# Mutational analysis of a minibinder against coproporphyrinogen III oxidase

The target was coproporphyrinogen III oxidase from Enterococcus.

Target sequence: MPKHDFTIVPHSEKLTYKDVELKDAVSVDDALILYLLDSLQWVESSWNDIFKKNIGINYYGVTFFVGEEITHLKSILESWVSLFKNAPNEFTMQKAIYPEEPFFKENILKELLSVIKLCDTALLENNVLVHYGI

Starting binder: QDEYRDYTEEALAAFKAQVEAHLAGLDEDELEDYKEYAEKRFGEKGHWNGEIRLELVEKALAEQ

Modelled complex:
Amino acid sequence: MPKHDFTIVPHSEKLTYKDVELKDAVSVDDALILYLLDSLQWVESSWNDIFKKNIGINYYGVTFFVGEEITHLKSILESWVSLFKNAPNEFTMQKAIYPEEPFFKENILKELLSVIKLCDTALLENNVLVHYGI
Amino acid sequence: QDEYRDYTEEALAAFKAQVEAHLAGLDEDELEDYKEYAEKRFGEKGHWNGEIRLELVEKALAEQ
């Protein structure tokens, strides 16, 4: 299963896609990102360069979230946590690329809550939340 | 448990086709940028299929 990684890096006006940092990263399954993808495209962000403003995640590259962008992302993820609390313990999500892949509710909630915790830490420390795509 | 998330042959083929289609839309400069990113992202630590992704990027560059 391909994974997206989320981490926090110190704020810098020189952040680009060339500055990959995987230390203490939270991994999220691509199947879950694809399930959420339309809602993630509501959040303002920066793609590959912290000054190159865009909307949503860069699926094949680097996404930066700062300030209120992190707050908005967190709110969307919290909504998904609430939705998935109603899910069966094990189920399948319909995706063209990952047929027959089972999802475990506990793992989905753990992944979402872990990214929410990173959002909180990045806001508290006034740092950048980084997403690394597939 | 994550072992149940391994690709089937069909899913792996579909994943490779989607990556190939993405790379085919990139010019040479964009391919070089993606290669640098992919090497840092996948070159030392496996997400599974990291080696496959790097092979596809090298193939796309060789076809330029």

All structures were modelled, and the effects on binding are estimates that have not been tested experimentally.

## Around target Tyr132 and Tyr98

The first candidate combined R5V and R41I. Binder Arg5 had no stable target contact, whereas Arg41 formed a salt bridge with target Asp5, packed against Asp5 and Tyr132, and hydrogen-bonded to the backbone of Lys3, Tyr132 and Gly133. With both mutations, the predicted result was improved binding, and the candidate became the incumbent, the design to beat. Val5 remained unengaged, Ile41 kept only the Tyr132 packing, and binder Glu36 gained packing and a hydrogen bond with target Tyr17. The arginine's polar network thus appeared dispensable, although neither mutation could be credited alone.

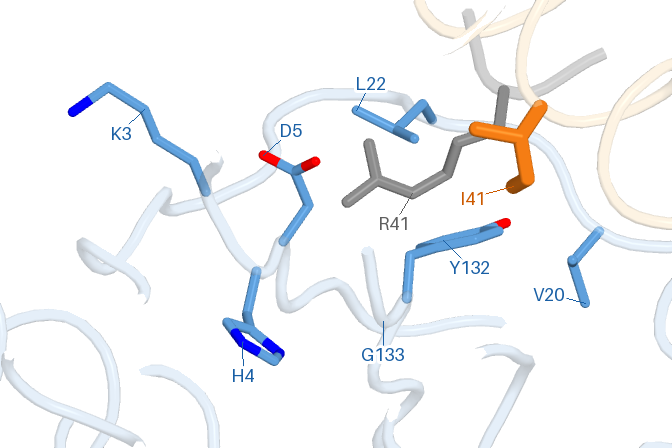
R41I near target Asp5, Tyr132 and Gly133, with the old side chain in gray, the new one in orange and target residues in blue. Only one of the repeated predictions is pictured each time, with dashes for its possible hydrogen bonds; the text goes by what most predictions agree on, which may be fewer bonds.

A11K replaced a binder alanine that only grazed target Tyr98. Against the incumbent, the predicted outcome was a loss, and the mutation was dropped. The complex could not be modelled with confidence; a charged amine may have been poorly suited to this aromatic surface.

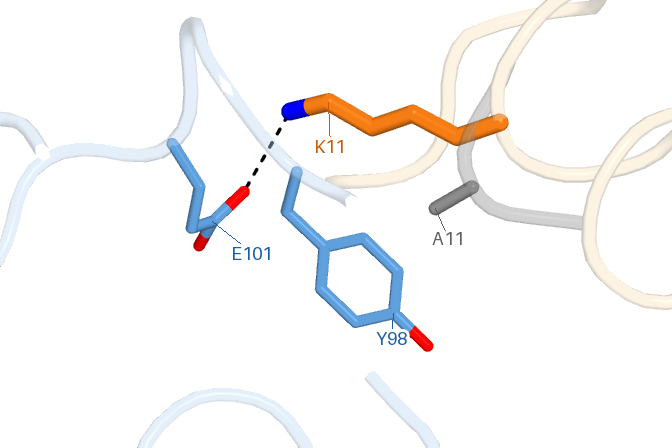
A11K beside target Tyr98 and Glu101.

## Binder positions 37 and 40

Y37F and K40Q were introduced together. Binder Tyr37 packed against target Tyr17, Tyr60, Gly61 and Val62 and hydrogen-bonded to the Gly133 backbone, while binder Lys40 rested on target Lys18. Affinity was expected to decrease, and both were discarded. No reliable binding arrangement emerged, so the cost of losing the hydroxyl could not be separated from that of replacing the lysine.

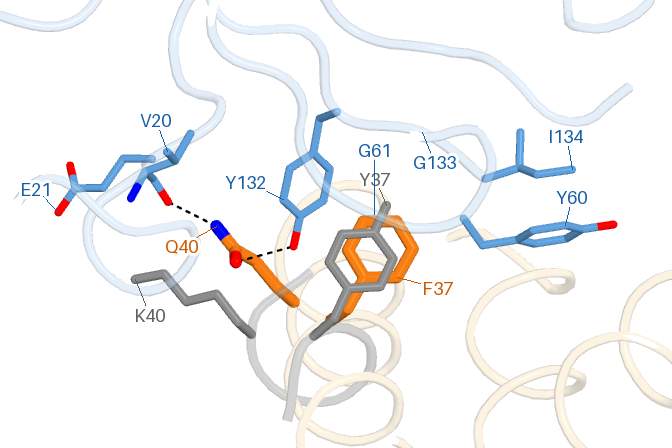
Y37F and K40Q near target Val20, Tyr60, Gly61 and Gly133.

K40Q was then made alone, again altering the contact with target Lys18. Predicted recognition of the target deteriorated, and the incumbent stood. The binder's placement was again uncertain, suggesting that this mutation could account for the preceding loss without Y37F.

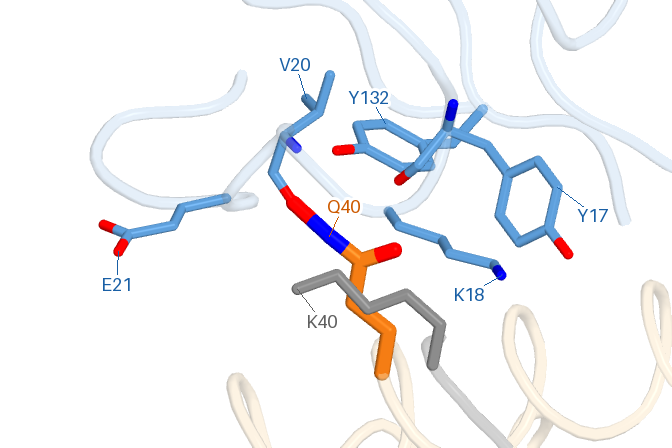
K40Q near target Lys18, Val20 and Tyr132.

Y37R exchanged the binder tyrosine lying against target Tyr17 and the Tyr60–Val62 stretch. The predicted result was an improvement in binding, and the mutation was carried forward. Arg37 packed against target Tyr17, Gly61 and Tyr132 and hydrogen-bonded to the Tyr60 backbone. Binder Tyr34 shifted its packing from target Tyr60 to Ile134, Glu36 from Tyr17 to Lys18, and Lys40 reached Leu22. Arginine probably suited the site because its long side chain can lie against aromatic rings while donating a hydrogen bond to a backbone carbonyl.

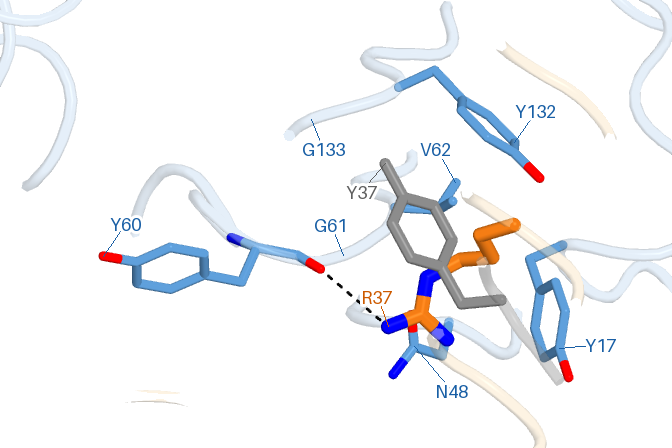
Y37R among target Tyr17, Tyr60, Gly61 and Tyr132.

K40Q was revisited in this background, where binder Lys40 packed against target Val20, Leu22 and Tyr132 and hydrogen-bonded to the Val20 backbone. The computed outcome was a large loss, and lysine was retained. The models gave no dependable complex. Shorter and uncharged, glutamine plausibly could not match lysine's reach in either background.

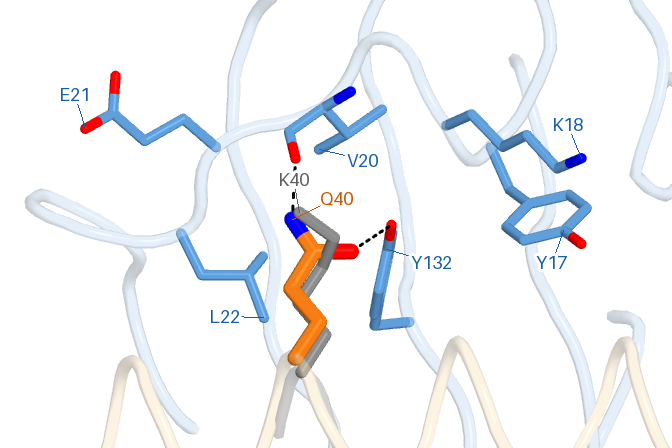
K40Q beside target Val20, Leu22 and Tyr132.

The next candidate paired Y7N with R37N. Binder Tyr7 packed against target Met1, Pro2 and Tyr98 and hydrogen-bonded to the Met1 backbone; Arg37 bridged target Tyr17, Tyr60, Gly61 and Tyr132. Affinity was expected to fall sharply, and the pair was rejected. The binding mode was unresolved, but asparagine offers much less packing surface than either residue, so either mutation could have been responsible.

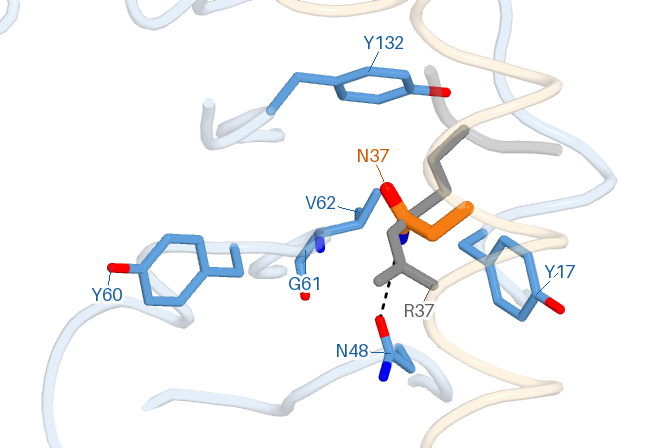
R37N near target Tyr17, Tyr60, Gly61 and Tyr132.

## The target's termini and the Leu22 loop

E36N and R53H were examined jointly. Binder Glu36 hydrogen-bonded to target Tyr17 and formed a salt bridge with Lys18, while Arg53 packed against the terminal Ile134 and hydrogen-bonded to its backbone. Predicted recognition deteriorated markedly, and neither was kept. Asn36 had no lasting contact, and His53 preserved only the packing. Binder Tyr34 also left target Ile134 for Tyr60, while Lys45 gained a salt bridge with target Asp5. The weakened hold on the target's C-terminus was a plausible cause, though not an isolated one.

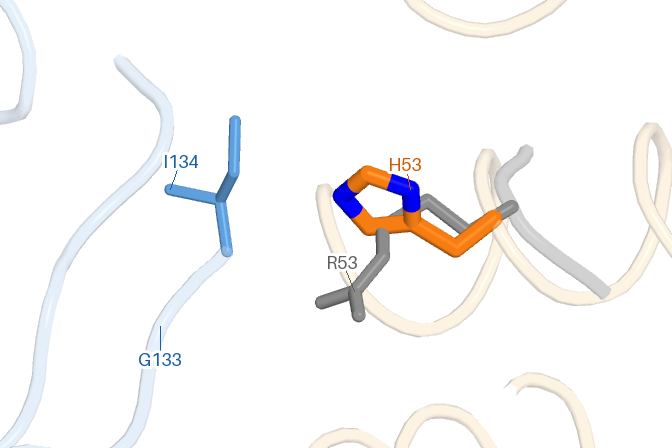
R53H beside target Gly133 and Ile134.

N49R altered a binder asparagine packed against target Pro2. The predicted result was a severe loss of binding, leaving the incumbent in place. The complex was not confidently defined, perhaps because there was too little room for arginine beside the target's N-terminus.

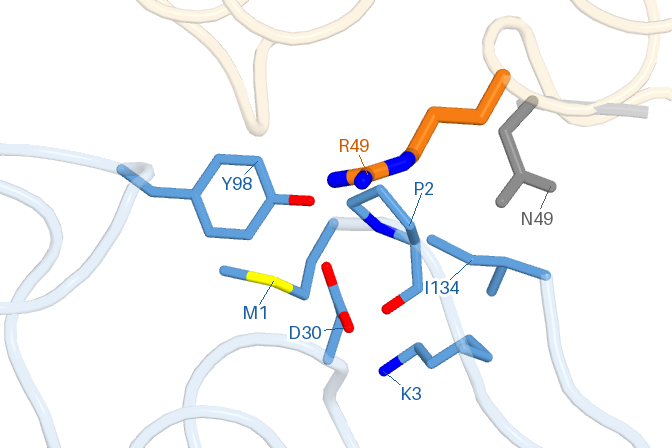
N49R, overlaid on the earlier design's pose, near target Met1, Pro2 and Lys3.

E44R was combined with N49L. Binder Glu44 packed against target Leu22 and hydrogen-bonded to the backbone of Leu22 and Lys23; Asn49 touched target Pro2. Relative to the incumbent, the computed outcome was a large loss, and the candidate was set aside without a credible model of its complex. Arginine cannot accept hydrogen bonds from backbone amides as glutamate can, and leucine may have fitted position 49 poorly.

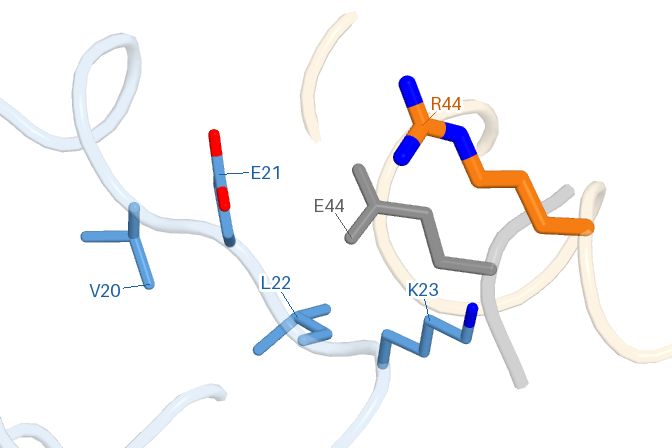
E44R, overlaid on the earlier design's pose, beside target Leu22 and Lys23.

F15D and R53K changed binder Phe15, which lay against target Pro2, and Arg53, which held target Ile134. Affinity was expected to drop steeply, and the incumbent remained. No trustworthy arrangement was found. Aspartate would put a charge in a nonpolar contact, and lysine lacks arginine's broad hydrogen-bonding group, but their contributions were not separated.

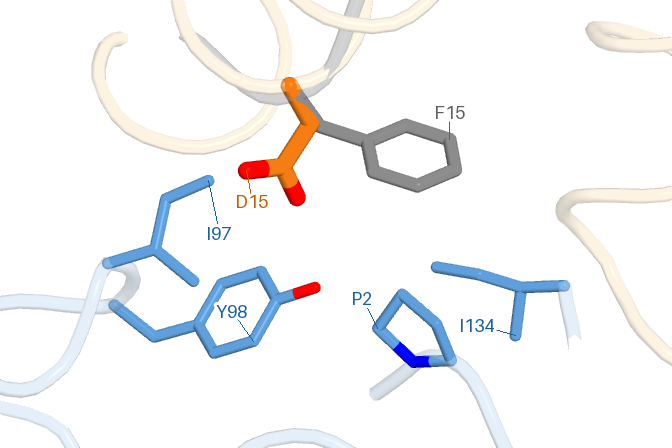
F15D, overlaid on the earlier design's pose, near target Pro2, Ile97 and Ile134.

## The surface around target Asp5

H47D replaced a binder histidine that packed against target Lys3 and hydrogen-bonded to Asp5. Recognition was predicted to deteriorate, and histidine was kept. Asp47 made no persistent contact, probably because a carboxylate cannot donate that hydrogen bond and would be repelled by target Asp5.

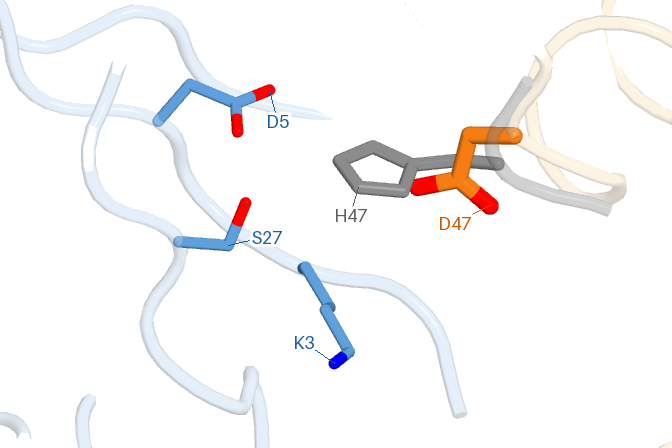
H47D near target Lys3, Asp5 and Ser27.

E36K and H47F altered binder Glu36, the partner of target Tyr17 and Lys18, and His47, the partner of target Lys3 and Asp5. The predicted result was a large loss of binding, and both were abandoned. Although the binder could not be placed reliably, Lys36 may have repelled target Lys18, and Phe47, like aspartate, offered no side-chain donor to Asp5.

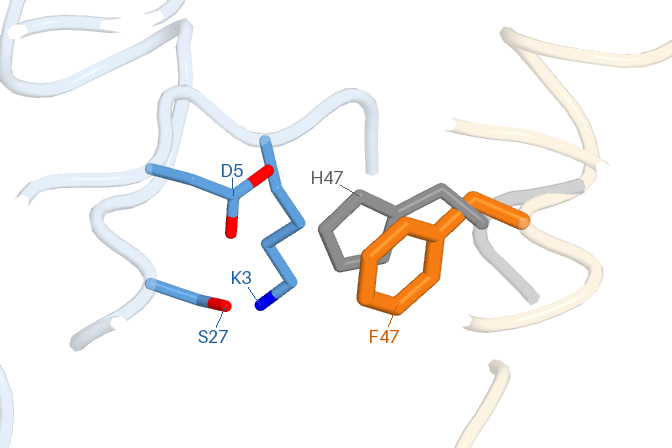
H47F, overlaid on the earlier design's pose, near target Lys3, Asp5 and Ser27.

E44Y and K45I changed adjacent binder residues. Glu44 engaged target Leu22 and Lys23, while Lys45 packed against target Asp5 and Leu22 and hydrogen-bonded to the Ala25 backbone. The computed outcome was a heavy loss, so the incumbent was unchanged. The geometry of the complex remained doubtful; removing two charged side chains that gripped the target's backbone was a likely explanation.

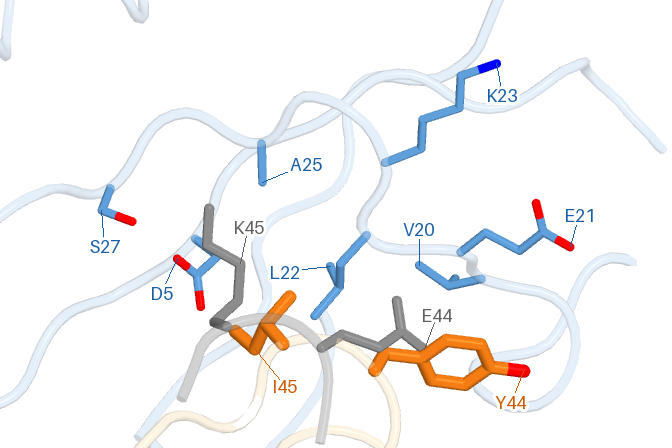
E44Y and K45I near target Asp5, Leu22, Lys23 and Ala25.

## Target Tyr60, Ile97 and the surrounding contacts

A11M and Q18M lay in the binder's first helix. Ala11 had no consistent contact, while Gln18 hydrogen-bonded to target Tyr59 and Tyr60 and packed against Ile97. Affinity was expected to increase, and this candidate became the incumbent. Met11 packed against target Met1, Tyr98 and Glu101, and Met18 against Tyr59, Tyr60 and Ile97, although binder Tyr7 lost its packing on target Met1. Flexible, uncharged side chains seemed to suit this largely hydrophobic surface, consistent with the earlier result for lysine at position 11. Neither methionine was assessed alone.

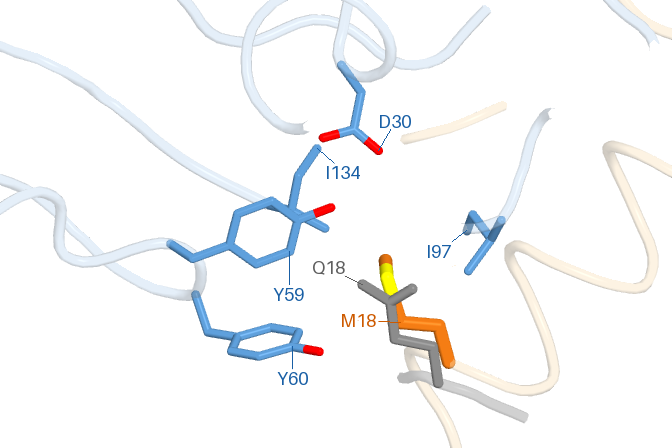
Q18M beside target Tyr59, Tyr60 and Ile97.

M18G and E36R altered binder Met18, set against target Tyr59, Tyr60 and Ile97, and Glu36, paired with target Tyr17 and Lys18. Predicted recognition deteriorated greatly, and the pair was discarded. No convincing complex was obtained. Glycine removes side-chain packing and tends to destabilize helices, while Arg36 would again bring a positive charge towards target Lys18.

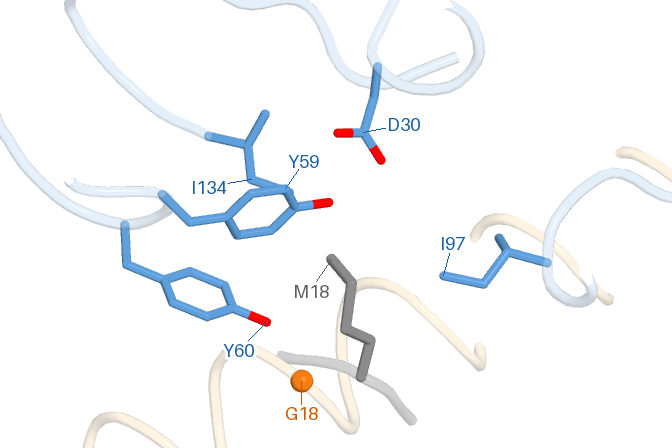
M18G near target Tyr59, Tyr60 and Ile97.

E36A and I41S shortened binder Glu36, still bonded to target Tyr17 and Lys18, and Ile41, which packed against target Tyr132. The predicted result was improved binding, and both were carried forward. Ala36 had no sustained contact, and Ser41 only brushed target Asp5, Leu22 and Tyr132. Binder Lys40 lost its packing on target Val20, and Arg53 a hydrogen bond to the Gly133 backbone. The contacts did not explain the gain. It did suggest that the Glu36 salt bridge was dispensable, and that earlier losses involving that position arose from the particular replacements or their accompanying mutations.

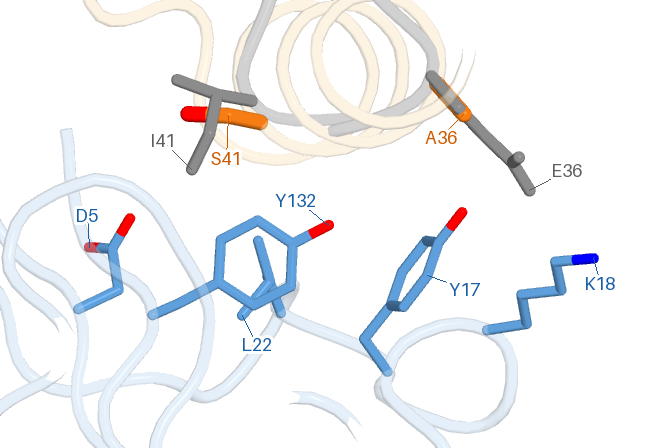
E36A and I41S near target Tyr17, Lys18, Leu22 and Tyr132.

K45Y and W48I replaced binder Lys45, which contacted target Asp5, Leu22 and Ala25, and Trp48, which covered target Met1 and Pro2. Against the incumbent, the computed outcome was a large loss, and neither was adopted. Tyr45 packed against target Leu22 and Lys23 and hydrogen-bonded to the Leu22 backbone, whereas Ile48 had no stable contact. Binder Tyr7 gained packing on target Met1 and Pro2, but Met18 lost it on target Tyr60 and His47 on Lys3. Either the missing tryptophan ring or the lysine's lost contacts could have been decisive.

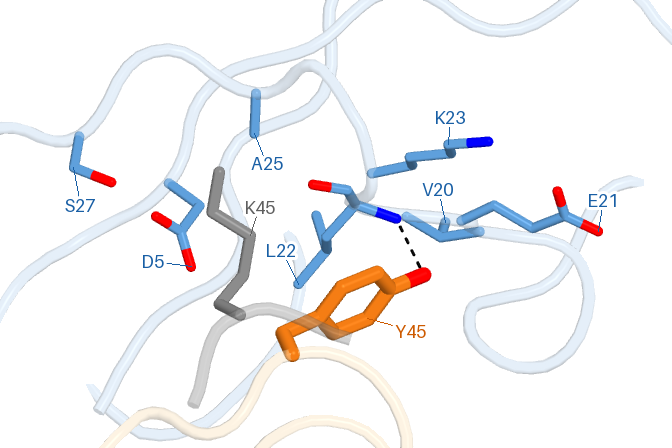
K45Y near target Asp5, Leu22, Lys23 and Ala25.

## Requirements of the interface

The best design carried R5V, A11M, Q18M, E36A, Y37R and R41S. It was predicted to bind far better than the starting design, with a confidently modelled interface.

Final binder: QDEYVDYTEEMLAAFKAMVEAHLAGLDEDELEDYKARAEKSFGEKGHWNGEIRLELVEKALAEQ

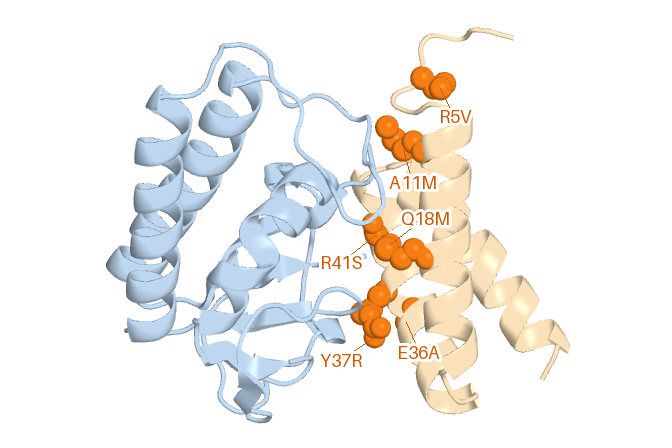
The final complex, with the target in pale blue, the binder in pale orange and side chains that differ from the start as orange spheres.

The predictions favored hydrophobic coverage of target Met1, Pro2, Tyr59, Tyr60, Ile97 and Tyr98, supplied by binder Met11, Phe15, Met18 and Trp48. They also favored long, charged side chains that both packed and hydrogen-bonded to the target's backbone: binder Arg37 at target Tyr60, Lys40 at Val20, Glu44 at Leu22 and Lys23, Lys45 at Ala25, and Arg53 at Ile134. Binder position 47 appeared to need a hydrogen-bond donor for target Asp5, and position 49 a compact polar residue beside target Pro2 and Lys3. Small residues sufficed at binder positions 36 and 41.

The evidence was most direct at binder positions 11, 37, 40, 47 and 49, each of which was mutated singly; elsewhere it rested on pairs. The predictions argued against charge on the hydrophobic face, acidic residues facing target Asp5, bulk at binder position 49 and shortening of the side chains that reached the target's backbone. More tentatively, they disfavored basic residues at binder position 36, opposite target Lys18.